Engineer: The target is an AraC family transcriptional regulator from Streptomyces: MTRKASSKIDYFTSAASGVEFLLGRLDGYRYSPHLHDTFIVAALSHGVAALSIGGRPYSPRVAQLIFCNPFEVHDGAARGGGLSYRASYPSEPLLHRIAAESAAAPLRGAVRFTEPVVDDPVGSAMFLKAHESSRRGECTLEAEESLFTTYAYCLSRYAGVRLAEAGQEDGPIDRAVTLLCDDYAAKVTLSDFIDEARVPRQRLISAFRRRTGLTPHAFLVNRRIIAAKQLLRSGEQASAVAVSTGFSDQAHLIRTFKARIGVTPGAYQQAVRER

The starting minibinder is: MSEKDEIIALAEKLLASDDDDDDKWAQANVSLFGYAMTDYPSDSPVQKLAKQLMKAVEAGRDTRDNIRAILKALRKA

Co-folded model of the target and the binder:
């Protein structure tokens, strides 16, 4: 049975970043021209859109990135068939801050994207991943890392922000490693690292990866799994282990543990206890 | 036809053709990745294959085998 799909729009705000997001699945929907005081960073996962941005028409498709600067008039519709897309609405102060923290030299003037639609399969996939991480909300650190990394990527390529080379941050990175080793069970945010390390967000992530070989999120996950193995060996139940090691729930622990160890926490516990 | 079925059909049509159009392959790659990210758990076989697909894209490698693997997994799920 062939039916016209109804439009479904899911708005949410990330507690980690304060950014508003939209996940849309549209068929036949058209909205009137409007503007806002935020940027738009968006990408499609299915279909083709018909957009007007700054009075000019565009037909963005999958594997492209879409940008609107603050106060640019825009509209949109599906261009035949279904359309699936994700959008984010970062504030001008947020993107200016990310640009300033990432730049090799002080910024000159307002940050603006120079092209509203660009071909970038890698960048669009980065954005789709960052958007989904923010939607799921399973790990605040992962959501912040992916989102701010994606924004820095976009600013560097499409807004003329030259990224700074990673500097000498050994002391701050040692403190960040200590934070993750000691407080792995807590909700850890990039703000915790910034306060502790006094290093800009993008420099922190890149320096941490250079020093440890892992992103802060990947390091945190490994630390939590190490702790989980120890607790499972001592006889703790998987539900209690999830809570005490900082996983959102038992299902989250099971998925992550199996991905890293190759067996479920329960199977691991049984195997190590049968010695 | 569901979004899943449309994405599969487009990817299958592309695999069956001699098409050299890099834009069509890029669209198929990102569509499969986006669908996998949205509709499957982060540790699922589908998401693992989708992440491998995008690593091949980043490296400039051919993605046909990655797409075939994802399509097989999508039809099972």
């Amino acid at each position: 049975m062939t039916r016209k799909a109804s439009s479904k729009i899911d708005y949410f705000t990330s507690a980690a970043s304060g950014v508003e997001f939209l996940l849309g699945r549209l068929d036949g929907y058209r909205y009137s021209p409007h503007l806002h005081d935020t940027f738009i960073v968006a990408a499609l996962s299915h279909g083709v859109a018909a957009l007007s941005i700054g009075g000019r028409p565009y037909s963005p498709r999958v594997a492209q990135l879409i940008f609107c600067n603050p106060f640019e008039v825009h509209d949109g519709a599906a261009r035949g068939g279904g359309l699936s897309y994700r959008a984010s609405y970062p504030s001008e102060p947020l993107l200016h801050r990310i640009a300033a923290e990432s730049a090799a030299a002080p910024l000159r003037g307002a940050v603006r994207f120079t092209e509203p639609v660009v071909d970038d399969p890698v960048g669009s996939a980065m954005f789709l991943k960052a958007h989904e991480s923010s939607r799921r909300g399973e790990c605040t650190l992962e959501a912040e890392e992916s989102l701010f990394t994606t924004y820095a990527y976009c600013l560097s390529r499409y807004a003329g922000v030259r990224l700074a080379e990673a500097g000498q941050e050994d002391g701050p990175i040692d403190r960040a490693v200590t934070l993750l080793c000691d407080d792995y069970a807590a909700k850890v945010t990039l703000s915790d690292f910034i306060d502790e390390a006094r290093v800009p967000r993008q420099r922190l992530i890149s320096a941490f990866r250079r020093r440890t070989g892992l992103t802060p999120h990947a390091f945190l996950v490994n630390r939590r799994i190490i702790a989980a193995k120890q607790l499972l060996r001592s006889g703790e139940q998987a539900s209690a282990v999830a809570v005490s090691t900082g996983f959102s729930d038992q299902a989250h622990l099971i998925r992550t543990f199996k991905a890293r160890i190759g067996v479920t926490p329960g199977a691991y516990q049984q195997a190590v206890r049968e010695r | 036809m569901s979004e899943k079925d449309e994405i599969i059909a487009l990817a299958e049509k592309l695999l069956a053709s001699d098409d050299d159009d890099d834009d069509k392959w890029a669209q198929a790659n990102v569509s499969l990745f986006g669908y996998a990210m949205t509709d499957y758990p982060s540790d699922s076989p589908v998401q693992k294959l989708a992440k491998q697909l995008m690593k091949a894209v980043e490296a400039g490698r051919d993605t046909r085998d990655n797409i075939r693997a994802i399509l097989k997994a999508l039809r099972k799920a």

Analyst: Every structure and binding outcome discussed here is a computational prediction rather than a measurement.

Engineer: Is the predicted effect of the binder mutation Glu58Val on affinity positive, negative, or null?

Analyst: Essentially null. Glu58, on the binder's third helix, rests against target Val122, and valine does the same, so this contact seems not to need a charge. The starting design remains the running best.

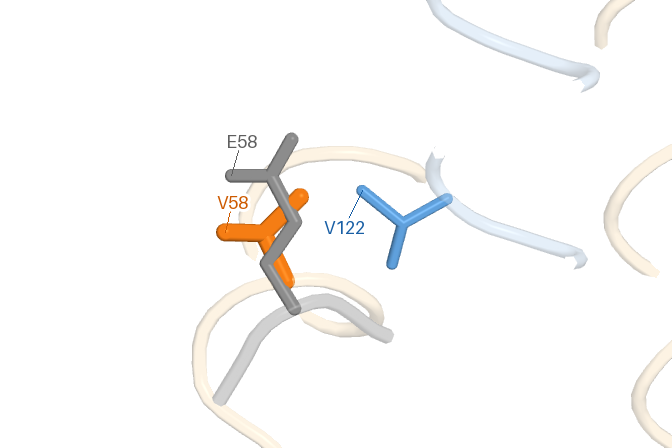
Glu58Val beside target Val122, with the old side chain gray, the new one orange and target residues blue. Throughout, dashed lines are the polar contacts of just the one model drawn; the text follows the consensus of the predictions, so the two can differ.

Engineer: Does Ala26Phe retain, exceed, or fall short of the running best's predicted binding?

Analyst: It falls far short. Ala26, on the second helix, lies against target Pro121, and the mutant has no reliable docked position. The ring is probably too bulky there.

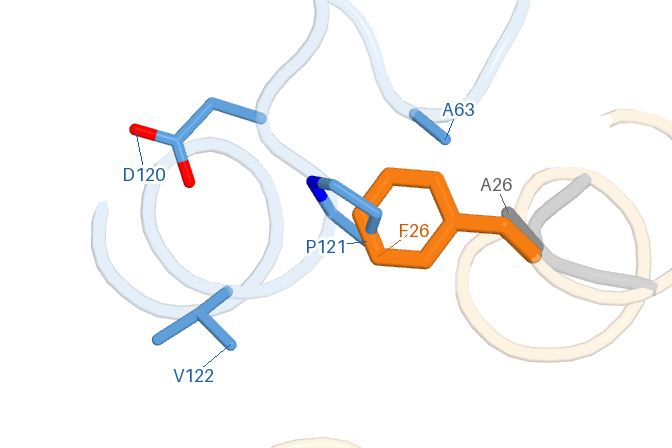
Ala26Phe overlaid on the earlier pose, near target Ala63, Pro121 and Val122.

Engineer: Claim: Val30Asp is predicted to improve binding. Agree or disagree?

Analyst: Disagree; it comes out far worse. Val30, one turn along, nestles among target Val62, Ala63 and Pro121. The mutant cannot be placed confidently, plausibly because burying a charge in that nonpolar patch is costly.

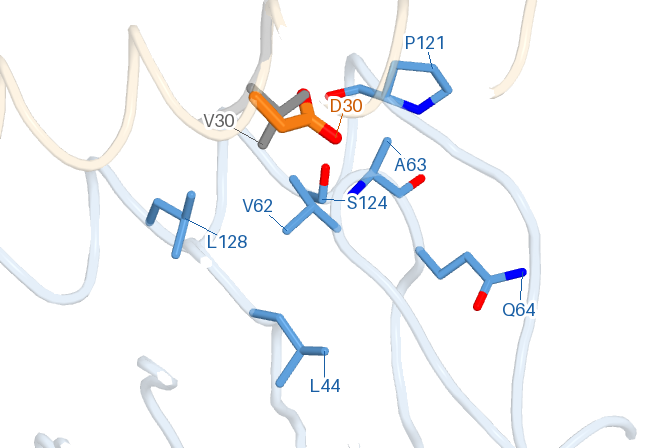
Val30Asp overlaid on the earlier pose, near target Val62, Ala63 and Pro121.

Engineer: Good or bad for predicted binding: Asp43Tyr?

Analyst: Neither. In the loop after the second helix, aspartate and tyrosine both lean on target Arg255, so the ring adds no new partner. The running best stands.

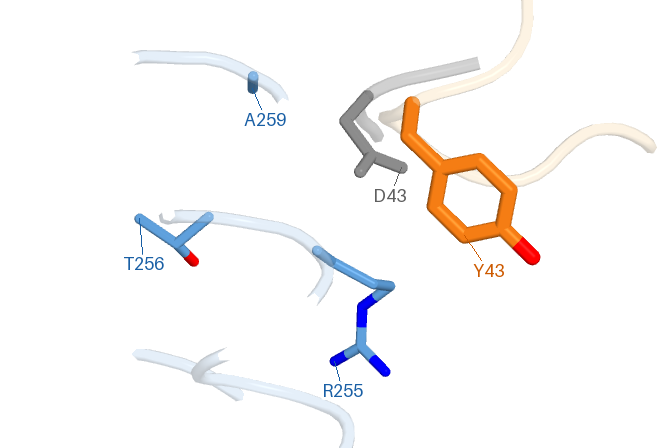
Asp43Tyr with target Arg255, Thr256 and Ala259.

Engineer: What effect is Ser31Pro expected to have on affinity?

Analyst: A strongly negative one. Ser31 hydrogen-bonds to the backbone of target Ser45, on a strand. Proline lacks the hydroxyl and tends to distort helices, and either could explain why no dependable complex emerges.

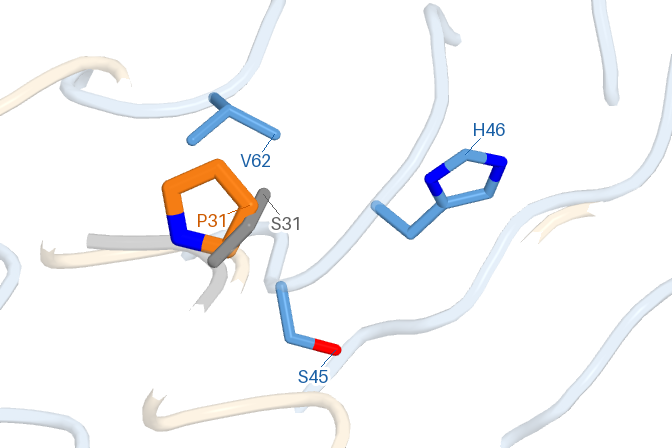
Ser31Pro with target Ser45, His46 and Val62.

Engineer: How does Glu3Met/Ser31Lys/Val57Met compare with the running best in modelled binding?

Analyst: It falls far short, with its placement uncertain. Glu3, on the first helix, forms a salt bridge with target Arg25, hydrogen-bonds to Ser84 and rests on His46. Methionine cannot supply that charge, lysine is much longer than Ser31, and Val57 only grazes target Pro121 and Val122 to begin with. No single mutation can be blamed.

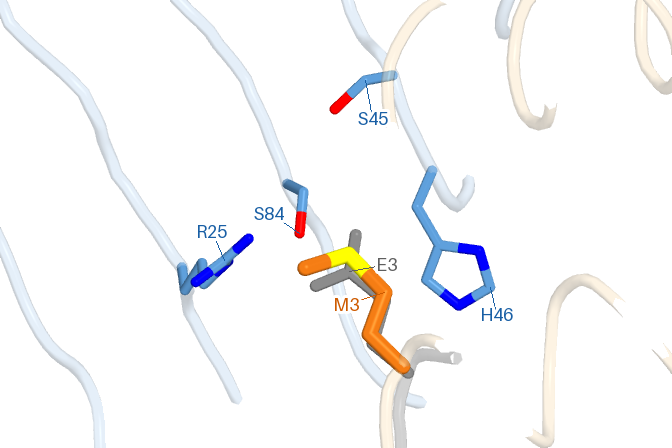
Glu3Met overlaid on the earlier pose, near target Arg25, His46 and Ser84.

Engineer: Claim: Glu3Thr/Leu10Phe is a better binder in the predictions. Agree?

Analyst: Disagree; it is worse. Thr3 still touches target His46 but loses the bonds to Arg25 and Ser84. Position 10 has no consistent target contact with either side chain. The lost bonds are the likelier cause, though phenylalanine could affect the binder's fold.

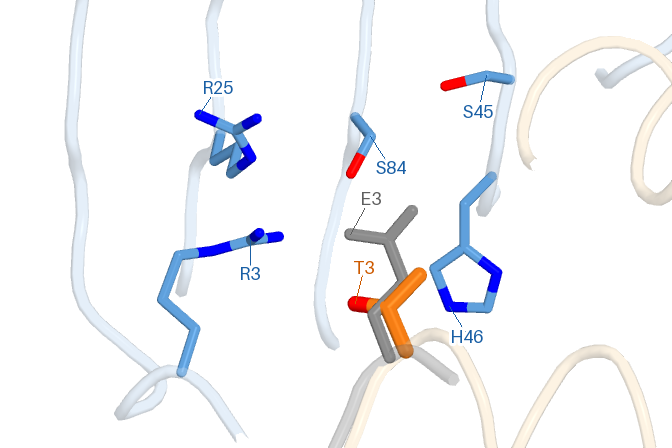
Glu3Thr with target Arg25, His46 and Ser84.

Engineer: Is Glu3Gln/Gln27Asp/Gly34Arg good or bad for expected binding?

Analyst: Bad, and the docking is unreliable. Glutamine removes the charge that pairs with target Arg25. Aspartate shortens Gln27, which lies against target Arg61 and Val62. Arginine adds bulk where Gly34 just brushes target Ser45 and Leu128. Any of these could contribute.

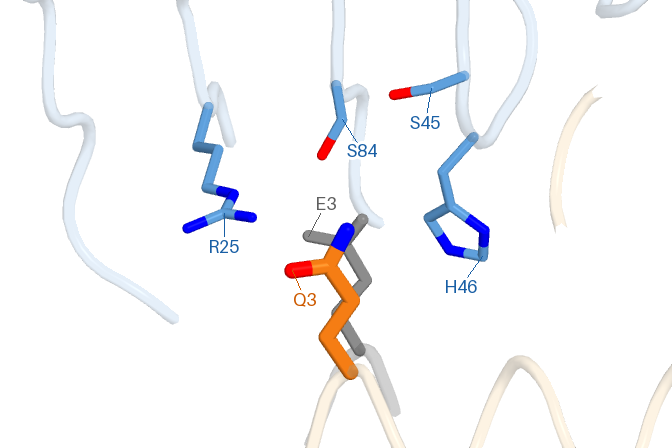
Glu3Gln overlaid on the earlier pose, near target Arg25, His46 and Ser84.

Engineer: For Gln27Glu/Ser31Asp/Asp43Val, is the computed effect positive, negative, or null?

Analyst: Strongly negative, with no trustworthy pose. The mutations alter side chains facing target Arg61 and Val62, Ser45, and Arg255, respectively. Every mutant replacing Ser31 has fared badly, so I suspect the aspartate there, but this one doesn't isolate it.

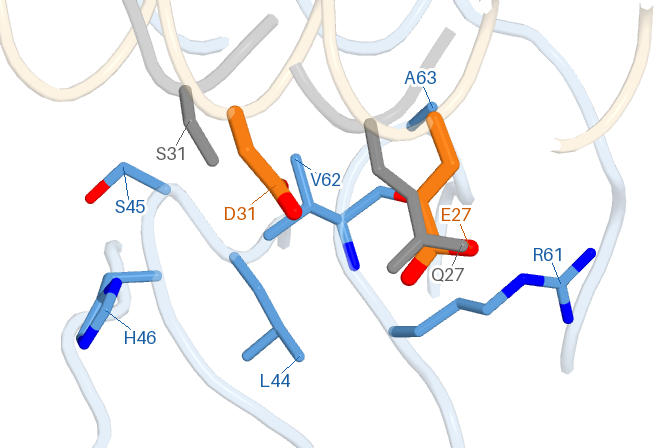
Gln27Glu and Ser31Asp overlaid on the earlier pose, near target Ser45, Arg61 and Val62.

Engineer: Does Asp23Asn match, exceed, or trail the running best in predicted binding?

Analyst: It exceeds it and becomes the running best. Asp23, on the second helix, has a salt bridge with target Arg61 but also sits near the negative Asp119. Asparagine makes no persistent contact. Relieving that repulsion may be worth more than the salt bridge.

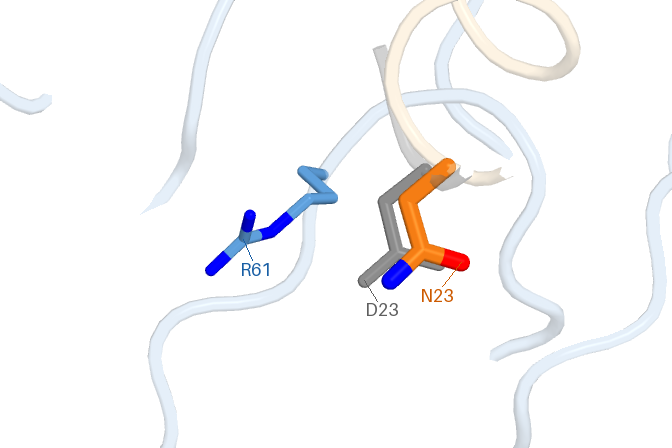
Asp23Asn beside target Arg61.

Engineer: Claim: adding Met54Phe improves modelled binding. Agree or disagree?

Analyst: Agree, and it is carried forward. Met54, on the third helix, touches only target Ala125, whereas phenylalanine also reaches Met126 and Lys129. The broad ring probably covers more nonpolar surface along that target helix.

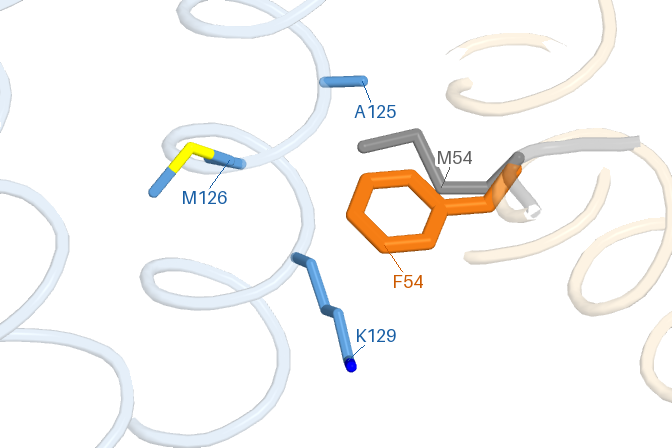
Met54Phe near target Ala125, Met126 and Lys129, with the old binder overlaid on the new pose.

Engineer: Good or bad for computed binding: Glu6Leu/Gln27Glu/Phe33Tyr?

Analyst: Very bad. Leu6 still rests on target His46 but loses glutamate's hydrogen bond to it, and binder Met37 loses contact with target Lys129. Yet Glu27 gains a salt bridge with target Arg61, and Tyr33 adds target Leu128 to its Ala125 and Lys129 contacts. New contacts don't guarantee improvement, and these don't readily explain so large a drop.

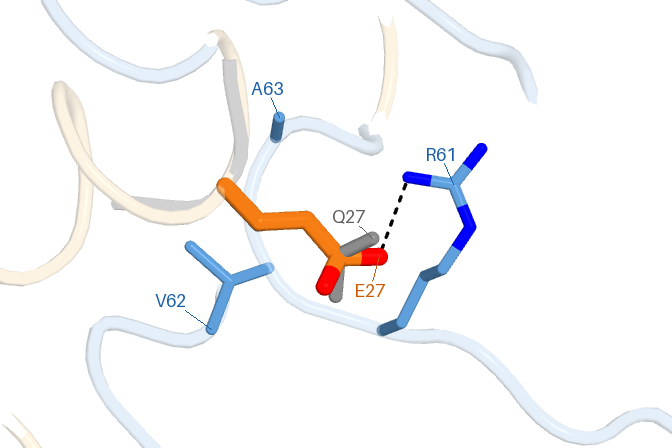
Gln27Glu with target Arg61, Val62 and Ala63.

Engineer: Which way does Glu3Asn move predicted affinity, if at all?

Analyst: Sharply down, leaving no convincing pose. Asparagine is shorter and neutral, so it presumably cannot maintain glutamate's links to target Arg25 and Ser84. As a lone mutation, it is the clearest evidence that Glu3 matters.

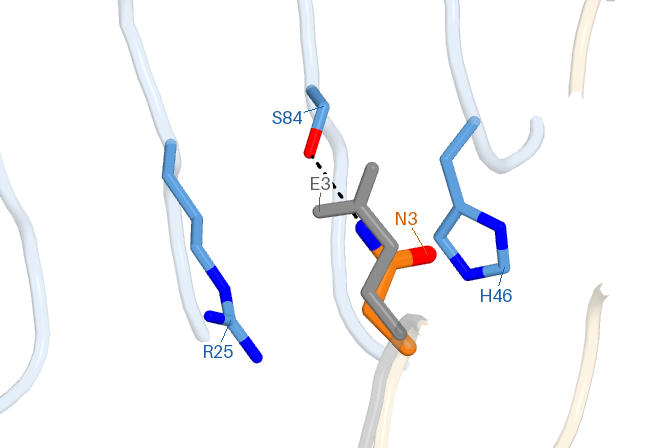
Glu3Asn with target Arg25, His46 and Ser84.

Engineer: Is Asn23Ser/Val57Ile expected to retain, exceed, or fall short of the running best's binding?

Analyst: It exceeds it, and both mutations are kept. Position 23 only skims target Arg61 before and after. Val57 hardly reaches target Val122, while the larger isoleucine settles against Val122 and Ala125. That fuller packing may explain the gain, though serine could contribute.

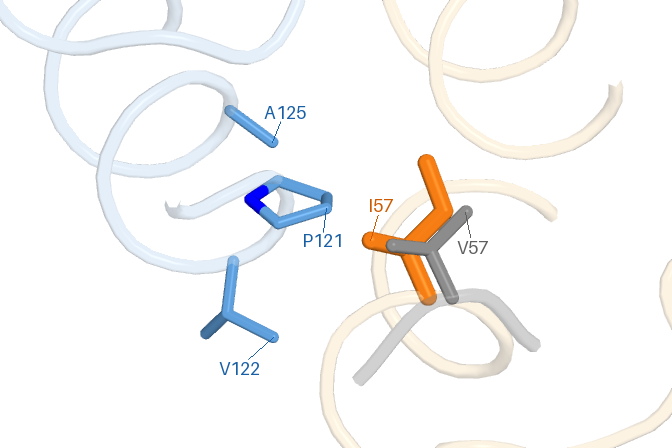
Val57Ile with target Pro121, Val122 and Ala125.

Engineer: Claim: Ala26Tyr binds better in the model. Agree?

Analyst: Disagree; it is far worse. Tyrosine still touches target Pro121, and binder Asp43 gains contact with target Arg255, so the contacts alone don't explain it. Together with the phenylalanine result, it suggests too little room for a ring.

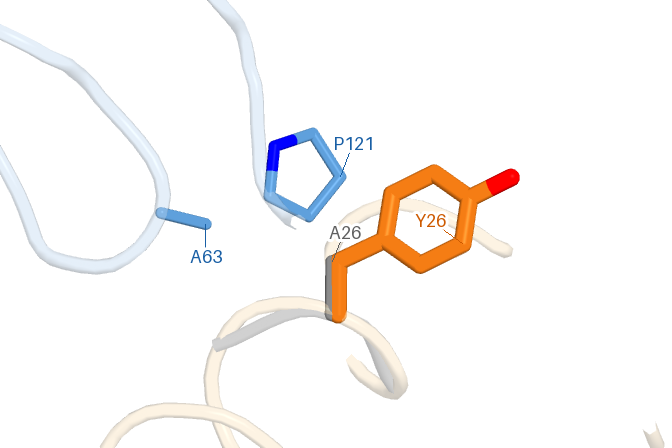
Ala26Tyr near target Ala63 and Pro121, with the old binder overlaid on the new pose.

Engineer: Is Gln47Tyr/Lys51Asp/Glu58Val good or bad for predicted binding?

Analyst: Good, and all three third-helix mutations are kept. Tyr47 lies against target Arg136, which glutamine scarcely reaches. Lys51 has no stable contact, whereas Asp51 forms a salt bridge with target Lys129. Position 58 stays peripheral, brushing target Val122 and now Met126, and binder Ile57 loses its Val122 contact. Glu58Val alone made little difference earlier, so the other two probably drive the gain, in unknown shares.

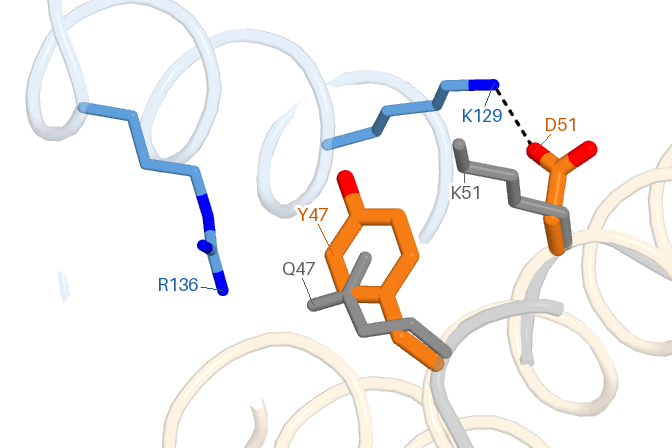
Gln47Tyr and Lys51Asp near target Lys129 and Arg136, with the old binder overlaid on the new pose.

Engineer: Which design is best overall?

Analyst: That last mutant, Asp23Ser/Gln47Tyr/Lys51Asp/Met54Phe/Val57Ile/Glu58Val relative to the start. It is predicted to bind far better than the starting design, with a confidently modelled interface in which Ser23 hydrogen-bonds to target Arg61.

Its sequence is: MSEKDEIIALAEKLLASDDDDDSKWAQANVSLFGYAMTDYPSDSPVYKLADQLFKAIVAGRDTRDNIRAILKALRKA

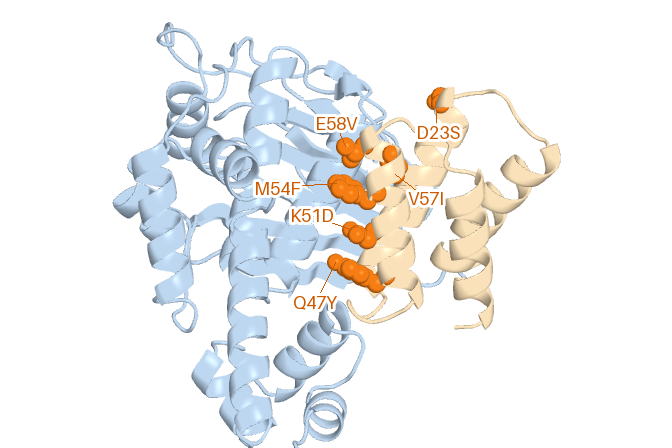
The final complex, with the target pale blue, the binder pale orange and side chains that differ from the start as orange spheres.

Engineer: What does this target want from a binder?

Analyst: Against the target's strands, the predictions favor polar partners: Glu3 for Arg25 and Ser84, and a small Ser31 for the Ser45 backbone. Binder Glu6 bonds to target His46, though its role is never isolated, and binder Thr38 and Asp39 engage target Arg86 and Arg25 but are untested.

Around target Val62, Ala63 and Pro121, they favor compact nonpolar residues, Ala26 and Val30, with neutral position 23 nearby. Along the target helix from Ala125 to Arg136, they favor the larger hydrophobic Phe54 and, with less certain individual credit, Ile57, an aromatic Tyr47 and an acidic Asp51. Binder positions 43 and 58 look more tolerant.

They argue against rings at binder position 26, a buried charge at 30, replacing Glu3 or Ser31, and pursuing a salt bridge to target Arg61 without regard to nearby like charges.